# Editing a minibinder against a DUF1902 protein

The surface this minibinder covers has two parts: a helical stretch where acidic side chains surround a leucine and a methionine, and a neighbouring set of strands and loops carrying a histidine and more acids. It belongs to a DUF1902 domain-containing protein from Alphaproteobacteria.

Target sequence: MTREKSSSFTVTATWDAEAGVFTSQSDVPGLHVEAATFDEFVDLVRDLAPEMIADNRPDLKGPFSIHIEARRDLVLPAA

Starting binder, 76 residues: SSERKKLIRRMGNLLDAALPDVKEAYRKGEPGKSDLEIVKEAFKDFLRANGIDVSGYSEEDLRAFARGLLNDARAQ

The predicted pose of the binder on its target:
């Protein structure tokens, strides 16, 4: 069991049905992305999160653990 | 694209800085406007107050940024 942990972040990809995109909510400072697919969303996070962390939290050293989860709510009609 | 990623990176800290103003506008509401429109206009007001030319951004980009801000305002 490791007594020290690397810095970790969580990014939630929430589906916006009206816009047809996943939108982000995260504890990565300054990270605001959207994408039509989850794969594209993950690519944007991979490309941008390290730079945003470096810009806003220069006290933190990598590597970083980034947990990405998808959230989609459905409102179903009555049968 | 590389150009869109550069825009997203530059705007990210500005979006975080705008969030308090956006949250206040969201909480107040405005009759006859959707939540997204309220947030978009609050963000545009923030940009103007900080000397940033709003006409430099497309309405599509402003709406995309507003979606993220609205999501953040609703979570808080």
């Amino acid at each position: 069991m490791t007594r020290e942990k690397s810095s970790s972040f969580t990014v939630t990809a929430t589906w916006d049905a009206e816009a047809g995109v996943f939108t982000s909510q995260s504890d990565v400072p300054g990270l605001h992305v959207e994408a039509a697919t989850f794969d594209e969303f993950v690519d944007l996070v991979r490309d941008l999160a390290p730079e945003m962390i470096a810009d806003n939290r220069p006290d933190l050293k990598g590597p970083f653990s980034i947990h990405i989860e998808a959230r989609r709510d459905l409102v179903l009609p009555a049968a | 694209s590389s150009e869109r990623k550069k825009l997203i990176r530059r705007m990210g800290n500005l979006l975080d800085a705008a969030l308090p103003d956006v949250k206040e506008a969201y909480r107040k509401g405005e009759p006859g406007k959707s939540d997204l429109e309220i947030v978009k206009e609050a963000f545009k007001d923030f940009l103007r107050a900080n000397g940033i030319d709003v006409s430099g951004y497309s309405e599509e980009d402003l709406r995309a940024f507003a979606r993220g801000l609205l999501n953040d305002a609703r979570a808080q």

Every structure and binding verdict here comes from computation, not experiment.

At the start, the binder's helix 1 pairs Lys5 with target Asp47, and Arg9 with target Glu51 and Asp55. On helix 3, Arg67 pairs with target Glu34. Each round edits the best design so far, called the reference.

## Round 1: Asn71→His

Asn71→His, on helix 3, is predicted to strengthen binding. Asparagine only grazes the target's strands, whereas histidine hydrogen-bonds to target Asp16, rests against Thr23 and makes a backbone hydrogen bond with Gln25. The larger polar ring seems to bridge the gap, and the edit is kept.

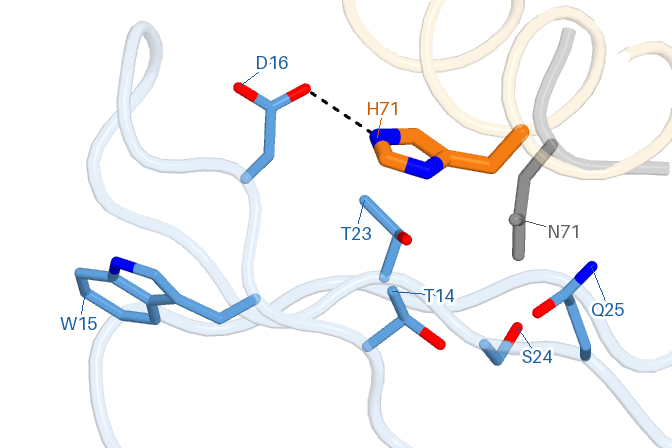
Asn71→His, with the old side chain gray, the new one orange, and target residues including Asp16, Thr23 and Gln25 blue. Each close-up shows one of several predicted models, with close polar atoms joined by dashes; the discussion ignores those that don't recur across predictions.

## Round 2: Asn13→Thr

With Asn13→Thr, on helix 1, predicted binding is essentially unchanged. Asparagine's hydrogen bond to target Asn56 gives way to faint contact with Gly30 and Asn56, suggesting that the bond contributes little. The reference keeps Asn13.

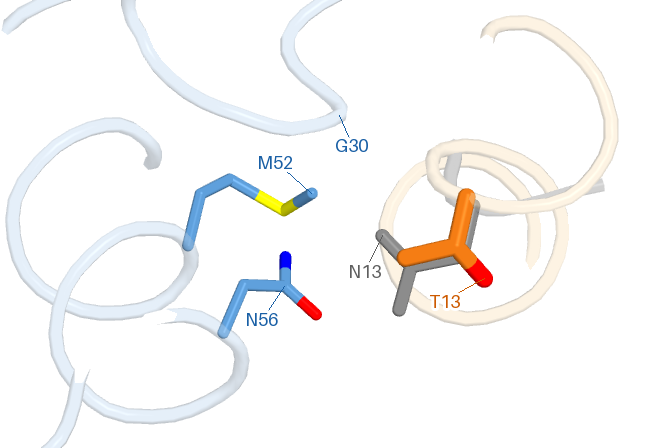
Asn13→Thr beside target Gly30, Met52 and Asn56.

## Round 3: Leu15→Ala

Leu15→Ala, on helix 1, outperforms the reference in silico. Both side chains touch target His32, but now binder Phe65 also reaches His32, and binder Ala64 meets target Glu34. Removing bulk may let helix 3 settle closer. Ala15 carries forward.

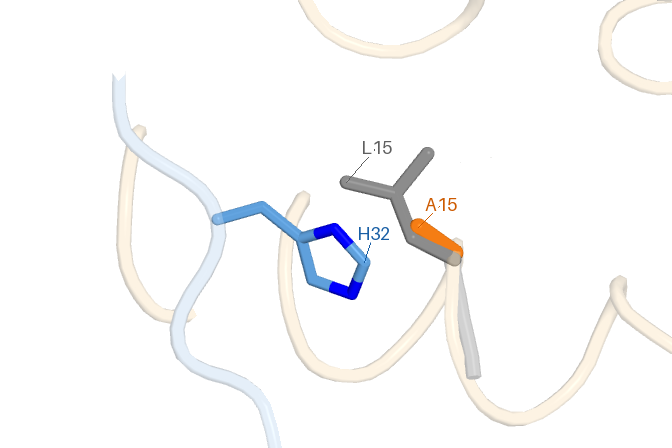
Leu15→Ala next to target His32.

## Round 4: Asn13→Tyr

The predicted effect of Asn13→Tyr is strongly negative. Tyrosine keeps a hydrogen bond to target Asn56, adds one to Asp55, and lies against Pro29, Gly30 and Met52. These added contacts do not explain the loss, though the ring may be too bulky here. Asn13 stays.

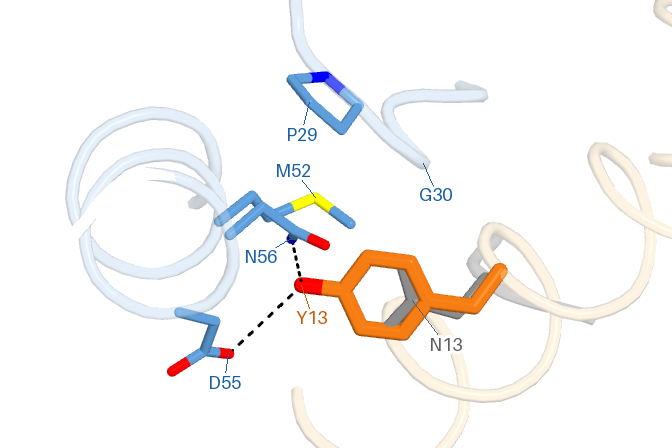
Asn13→Tyr among target Pro29, Gly30, Met52, Asp55 and Asn56.

## Round 5: Phe65→Ser

Phe65→Ser, on helix 3, makes the design far less likely to bind, by the model. Phenylalanine leans on target His32; with serine, the binder cannot be placed reliably. The aromatic ring may support both the interface and the binder's own fold, and it is retained.

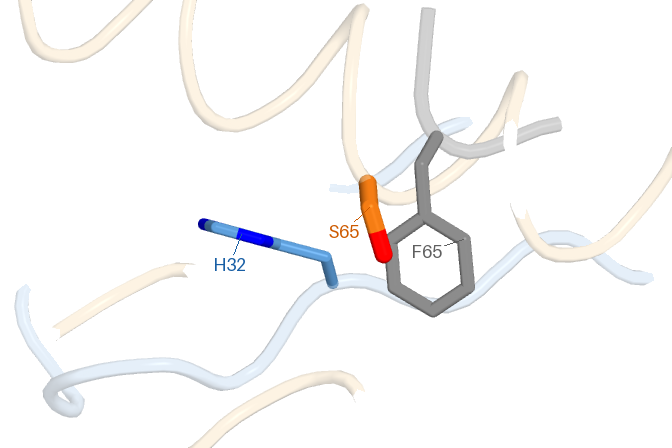
Phe65→Ser near target His32.

## Round 6: Gly12→Gln and His71→Leu

Together, Gly12→Gln on helix 1 and His71→Leu on helix 3 sharply reduce predicted binding. In the current reference, Gly12 skims target Gly30 and His32, while His71 only brushes target Thr14 and Gln25. The edited complex is too uncertain to read. Glutamine may crowd the interface, or leucine may suit the polar strands poorly, but the effects cannot be separated. Both edits are dropped.

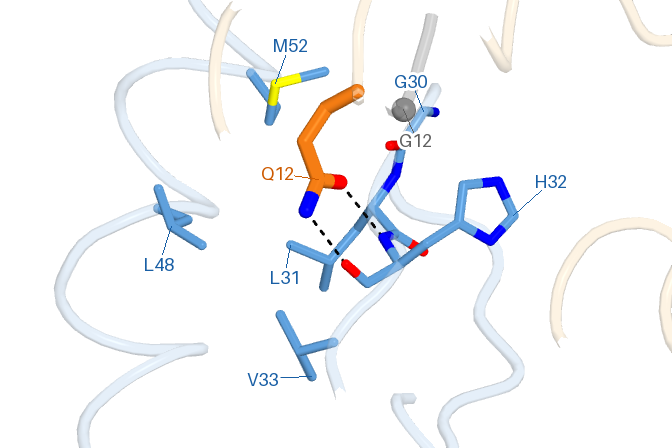
Gly12→Gln with target residues including Gly30, His32 and Leu48.

## Round 7: Gly68→Ser

Predicted binding is improved by Gly68→Ser, on helix 3. Glycine has no lasting contact, while serine hydrogen-bonds to the backbone of target Ser24 and to His32, also nestling against that histidine. A small hydroxyl-bearing side chain appears to fill a polar gap. Ser68 joins the reference.

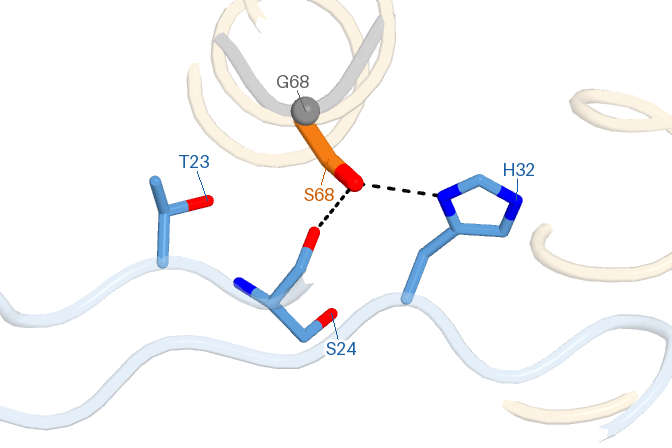
Gly68→Ser beside target Thr23, Ser24 and His32.

## Round 8: Asn13→Leu

Asn13→Leu underperforms in silico. Leucine trades the hydrogen bond to target Asn56 for packing against Gly30, Met52 and Asn56, and binder Arg9 loses its salt bridge to target Asp55. As with tyrosine, extra volume is a plausible cause. The edit is discarded.

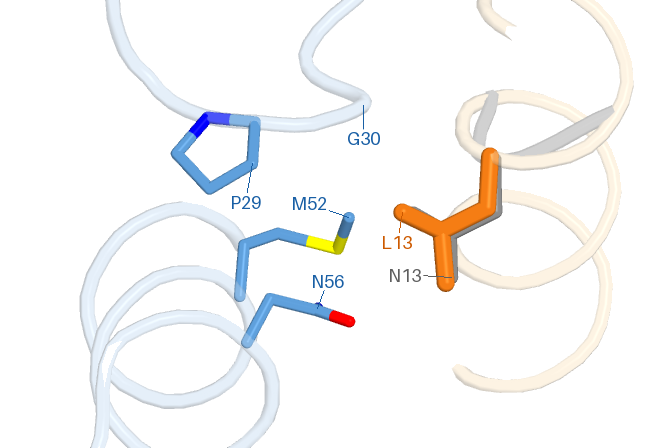
Asn13→Leu near target Pro29, Gly30, Met52 and Asn56.

## Round 9: Ser68→Leu

Ser68→Leu is predicted to weaken binding greatly. Leucine touches target Thr23, His32 and Val33 but cannot make serine's hydrogen bonds. Binder Ala15, Ala64 and Arg67 lose contacts too, as though the larger side chain wedges the surfaces apart. Ser68 remains.

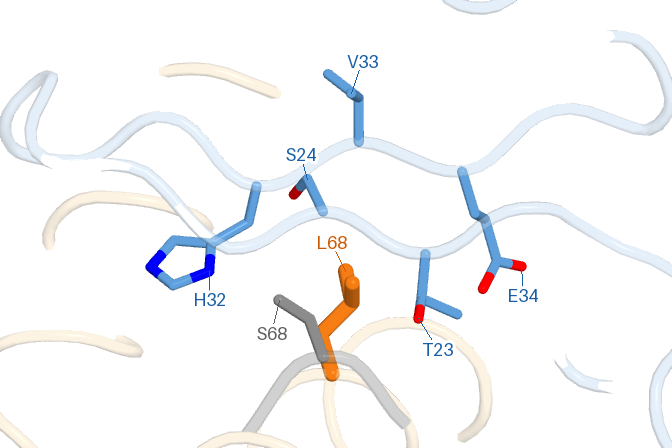
Ser68→Leu with target residues including Thr23, His32 and Val33.

## Round 10: Arg67→Asn

Arg67→Asn, on helix 3, has a negative predicted effect. Arginine lies along target Asp16 and Ala19 and forms a salt bridge with Glu34; asparagine only hydrogen-bonds to target Asp16. Binder Ser68 also loses its bond to target Ser24. This acidic patch probably favors reach and positive charge, and Arg67 stays.

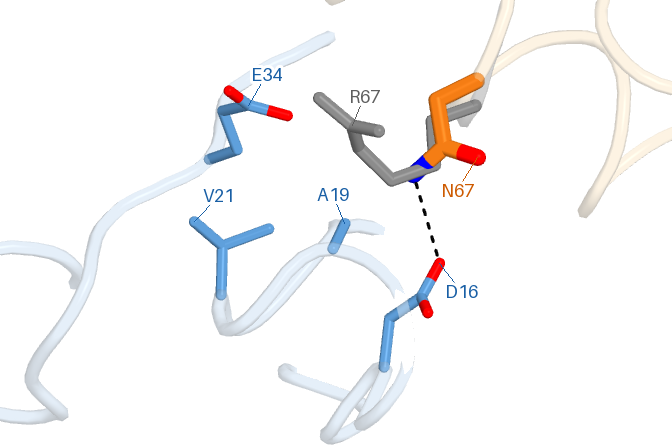
Arg67→Asn among target Asp16, Ala19, Val21 and Glu34.

## Round 11: Ala64→Ile

Ala64→Ile, on helix 3, leaves predicted binding about the same. Either residue rests on target Glu34, while binder His71 gains packing against target Asp16 and loses its backbone bond with Gln25. The extra carbons bring no evident benefit, so the reference stands.

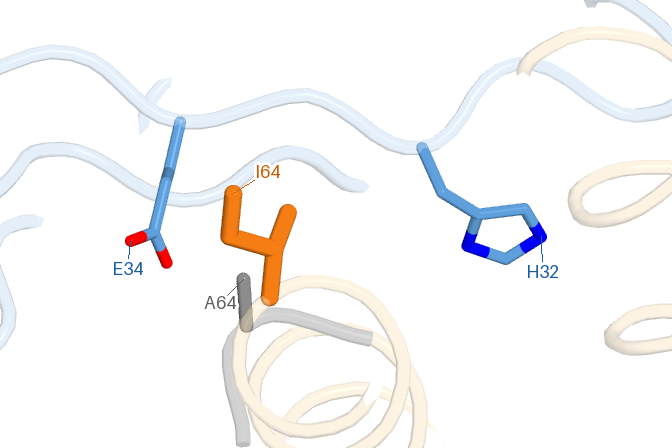
Ala64→Ile beside target His32 and Glu34.

## Round 12: Ala64→Lys and Ala75→Ile

The combined predicted effect of Ala64→Lys and Ala75→Ile, both on helix 3, is neutral. Like alanine, lysine touches target Glu34, forming no salt bridge despite its charge. Ile75 firms up alanine's faint contact with target Gln25, but binder His71 loses its hold there, perhaps offsetting any gain. Neither edit is kept.

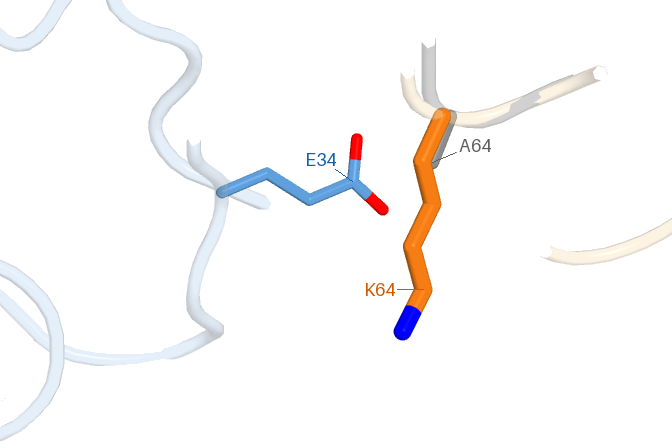
Ala64→Lys next to target Glu34.

## Round 13: Ile8→Leu

Ile8→Leu, on helix 1, roughly matches the reference in silico. Leucine sits more fully against target Leu48, and binder Lys5 gains a salt bridge to target Glu51, while binder Arg67 slips off target Asp16. Either hydrophobic shape seems acceptable, and Ile8 remains.

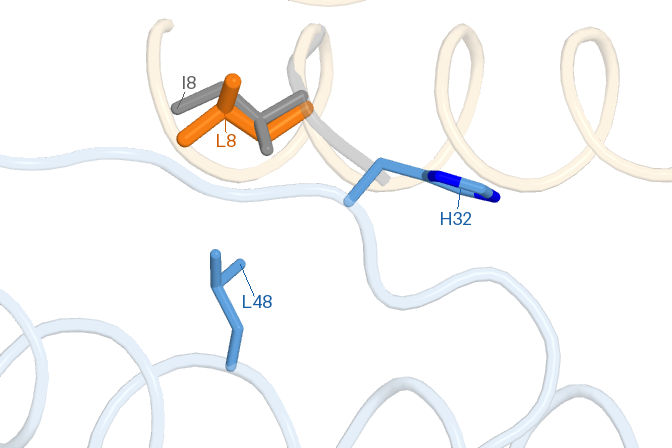
Ile8→Leu near target His32 and Leu48.

## Round 14: Asp16→Tyr

Predicted binding is greatly reduced by Asp16→Tyr, on the binder's helix 1. Aspartate hydrogen-bonds to target His32 and the Gly30 backbone. Tyrosine instead lies against target Pro29, Gly30 and Asn56, and binder Ala15 loses touch with His32. Packing apparently cannot replace the carboxylate's well-placed bonds, so the edit is dropped.

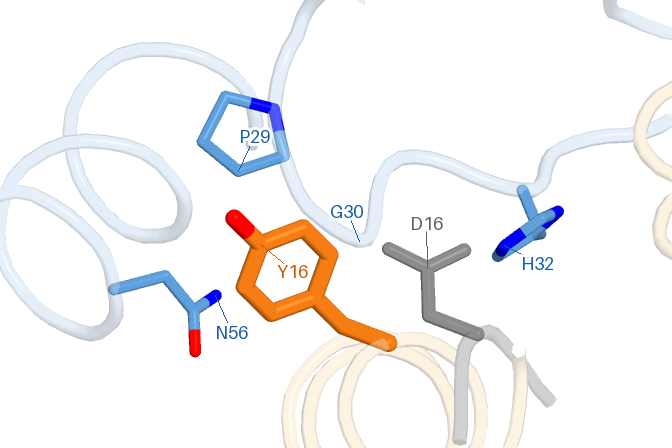
Binder Asp16→Tyr among target Pro29, Gly30, His32 and Asn56.

## Round 15: Lys23→Leu and Ile52→Glu

With Lys23→Leu on helix 1 and Ile52→Glu in a loop, the design is more likely to bind, by the model. Neither position steadily touches the target before or after, although binder Ile8 now settles against target Leu48. Direct contacts do not explain the gain; an effect on the binder's fold is possible. Both edits carry forward, their separate contributions unknown.

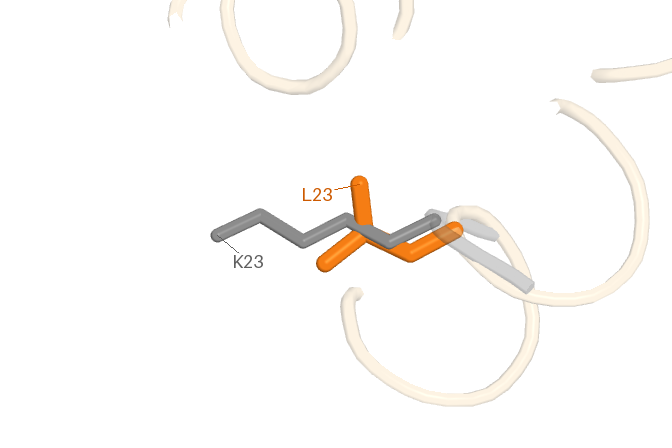
Lys23→Leu, with no target residue close enough to draw.

## Round 16: Ala15→Leu

Restoring leucine through Ala15→Leu is predicted to weaken binding. Contact with target His32 persists, but binder Ala64 and Phe65 lose the packing gained in round 3, and Ser68 loses its bond to target Ser24. This supports the idea that bulk here holds helix 3 away. Ala15 stays.

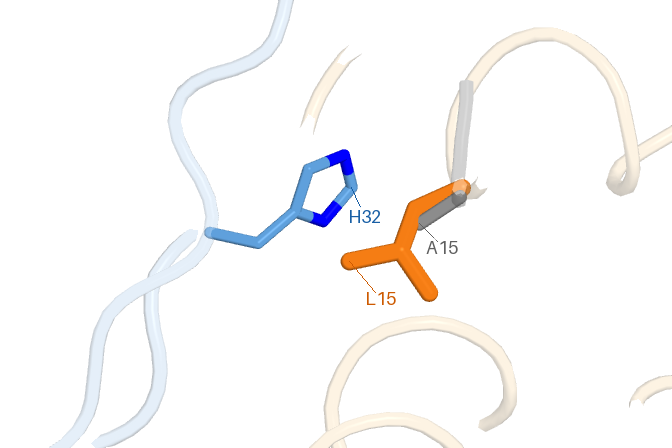
Ala15→Leu beside target His32.

## Round 17: Ala15→Asn

Ala15→Asn underperforms badly in silico. Asparagine still touches target His32, but binder Ser68 and His71 lose their bonds to target Ser24 and Gln25, respectively. The drop exceeds leucine's, so a polar amide in this tight space may add a cost beyond size. The reference keeps alanine.

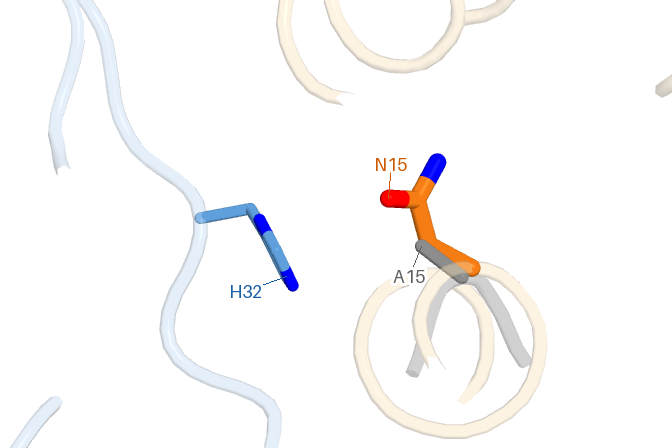
Ala15→Asn next to target His32.

## Round 18: Ile8→Met

Predicted binding holds steady with Ile8→Met. Methionine covers target Leu48 as isoleucine does, and binder Lys5 adds a salt bridge to target Glu51 without clear benefit. The position again seems tolerant of hydrophobic swaps, and the edit is not adopted.

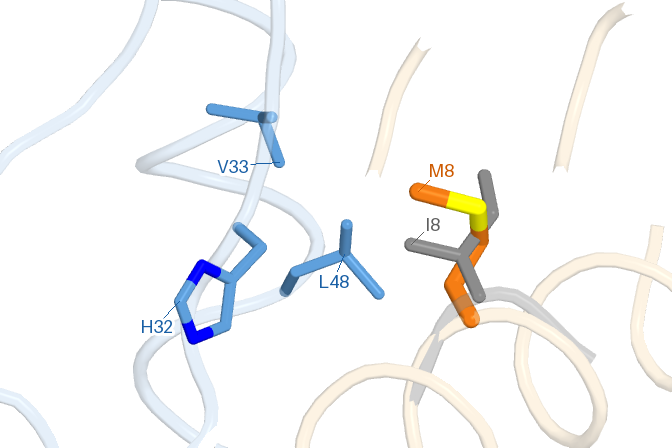
Ile8→Met near target His32, Val33 and Leu48.

## Round 19: Asn13→Gln

Asn13→Gln makes binding less likely, by the model. Glutamine preserves the hydrogen bond to target Asn56 and adds packing there. Since the amide chemistry is the same, extra length is the likelier problem. Asn13 is retained.

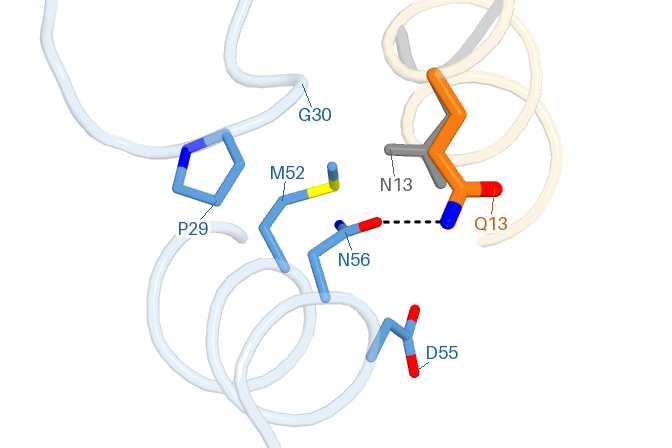
Asn13→Gln with target residues including Met52, Asp55 and Asn56.

## The resulting design

The best design combines Leu15→Ala, Lys23→Leu, Ile52→Glu, Gly68→Ser and Asn71→His. It far outperforms the start in silico, and its interface is predicted with confidence.

Final sequence: SSERKKLIRRMGNLADAALPDVLEAYRKGEPGKSDLEIVKEAFKDFLRANGEDVSGYSEEDLRAFARSLLHDARAQ

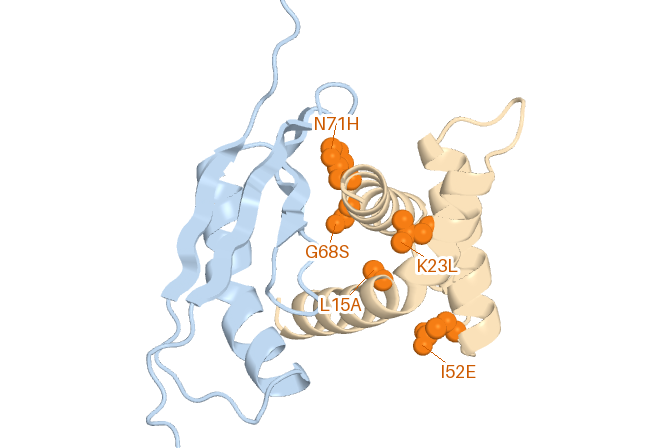
The final complex, with the target pale blue, the binder pale orange, and side chains that differ from the start as orange spheres.

## What this target wants from a binder

The predictions favor a close fit around target His32. Binder Asp16 and Ser68 hydrogen-bond to it and to nearby target backbone, while Ala15 and aromatic Phe65 provide packing. Avoid larger or polar residues at 15, bulky hydrophobic ones at 16 and 68, and loss of the ring at 65.

Around that centre, the model favors long, positive side chains facing the target's acids: Lys5, Arg9 and Arg67, though only Arg67 is tested by an edit. Histidine suits binder position 71, opposite the polar strands. Position 8 accepts isoleucine, leucine or methionine against target Leu48, and position 64 is also tolerant. Away from the interface, binder Leu23 and Glu52 are favored as a pair.

At binder position 13, the predictions favor compact asparagine or threonine. Avoid leucine, glutamine and especially tyrosine there, as each adds contact with the target yet reduces predicted binding.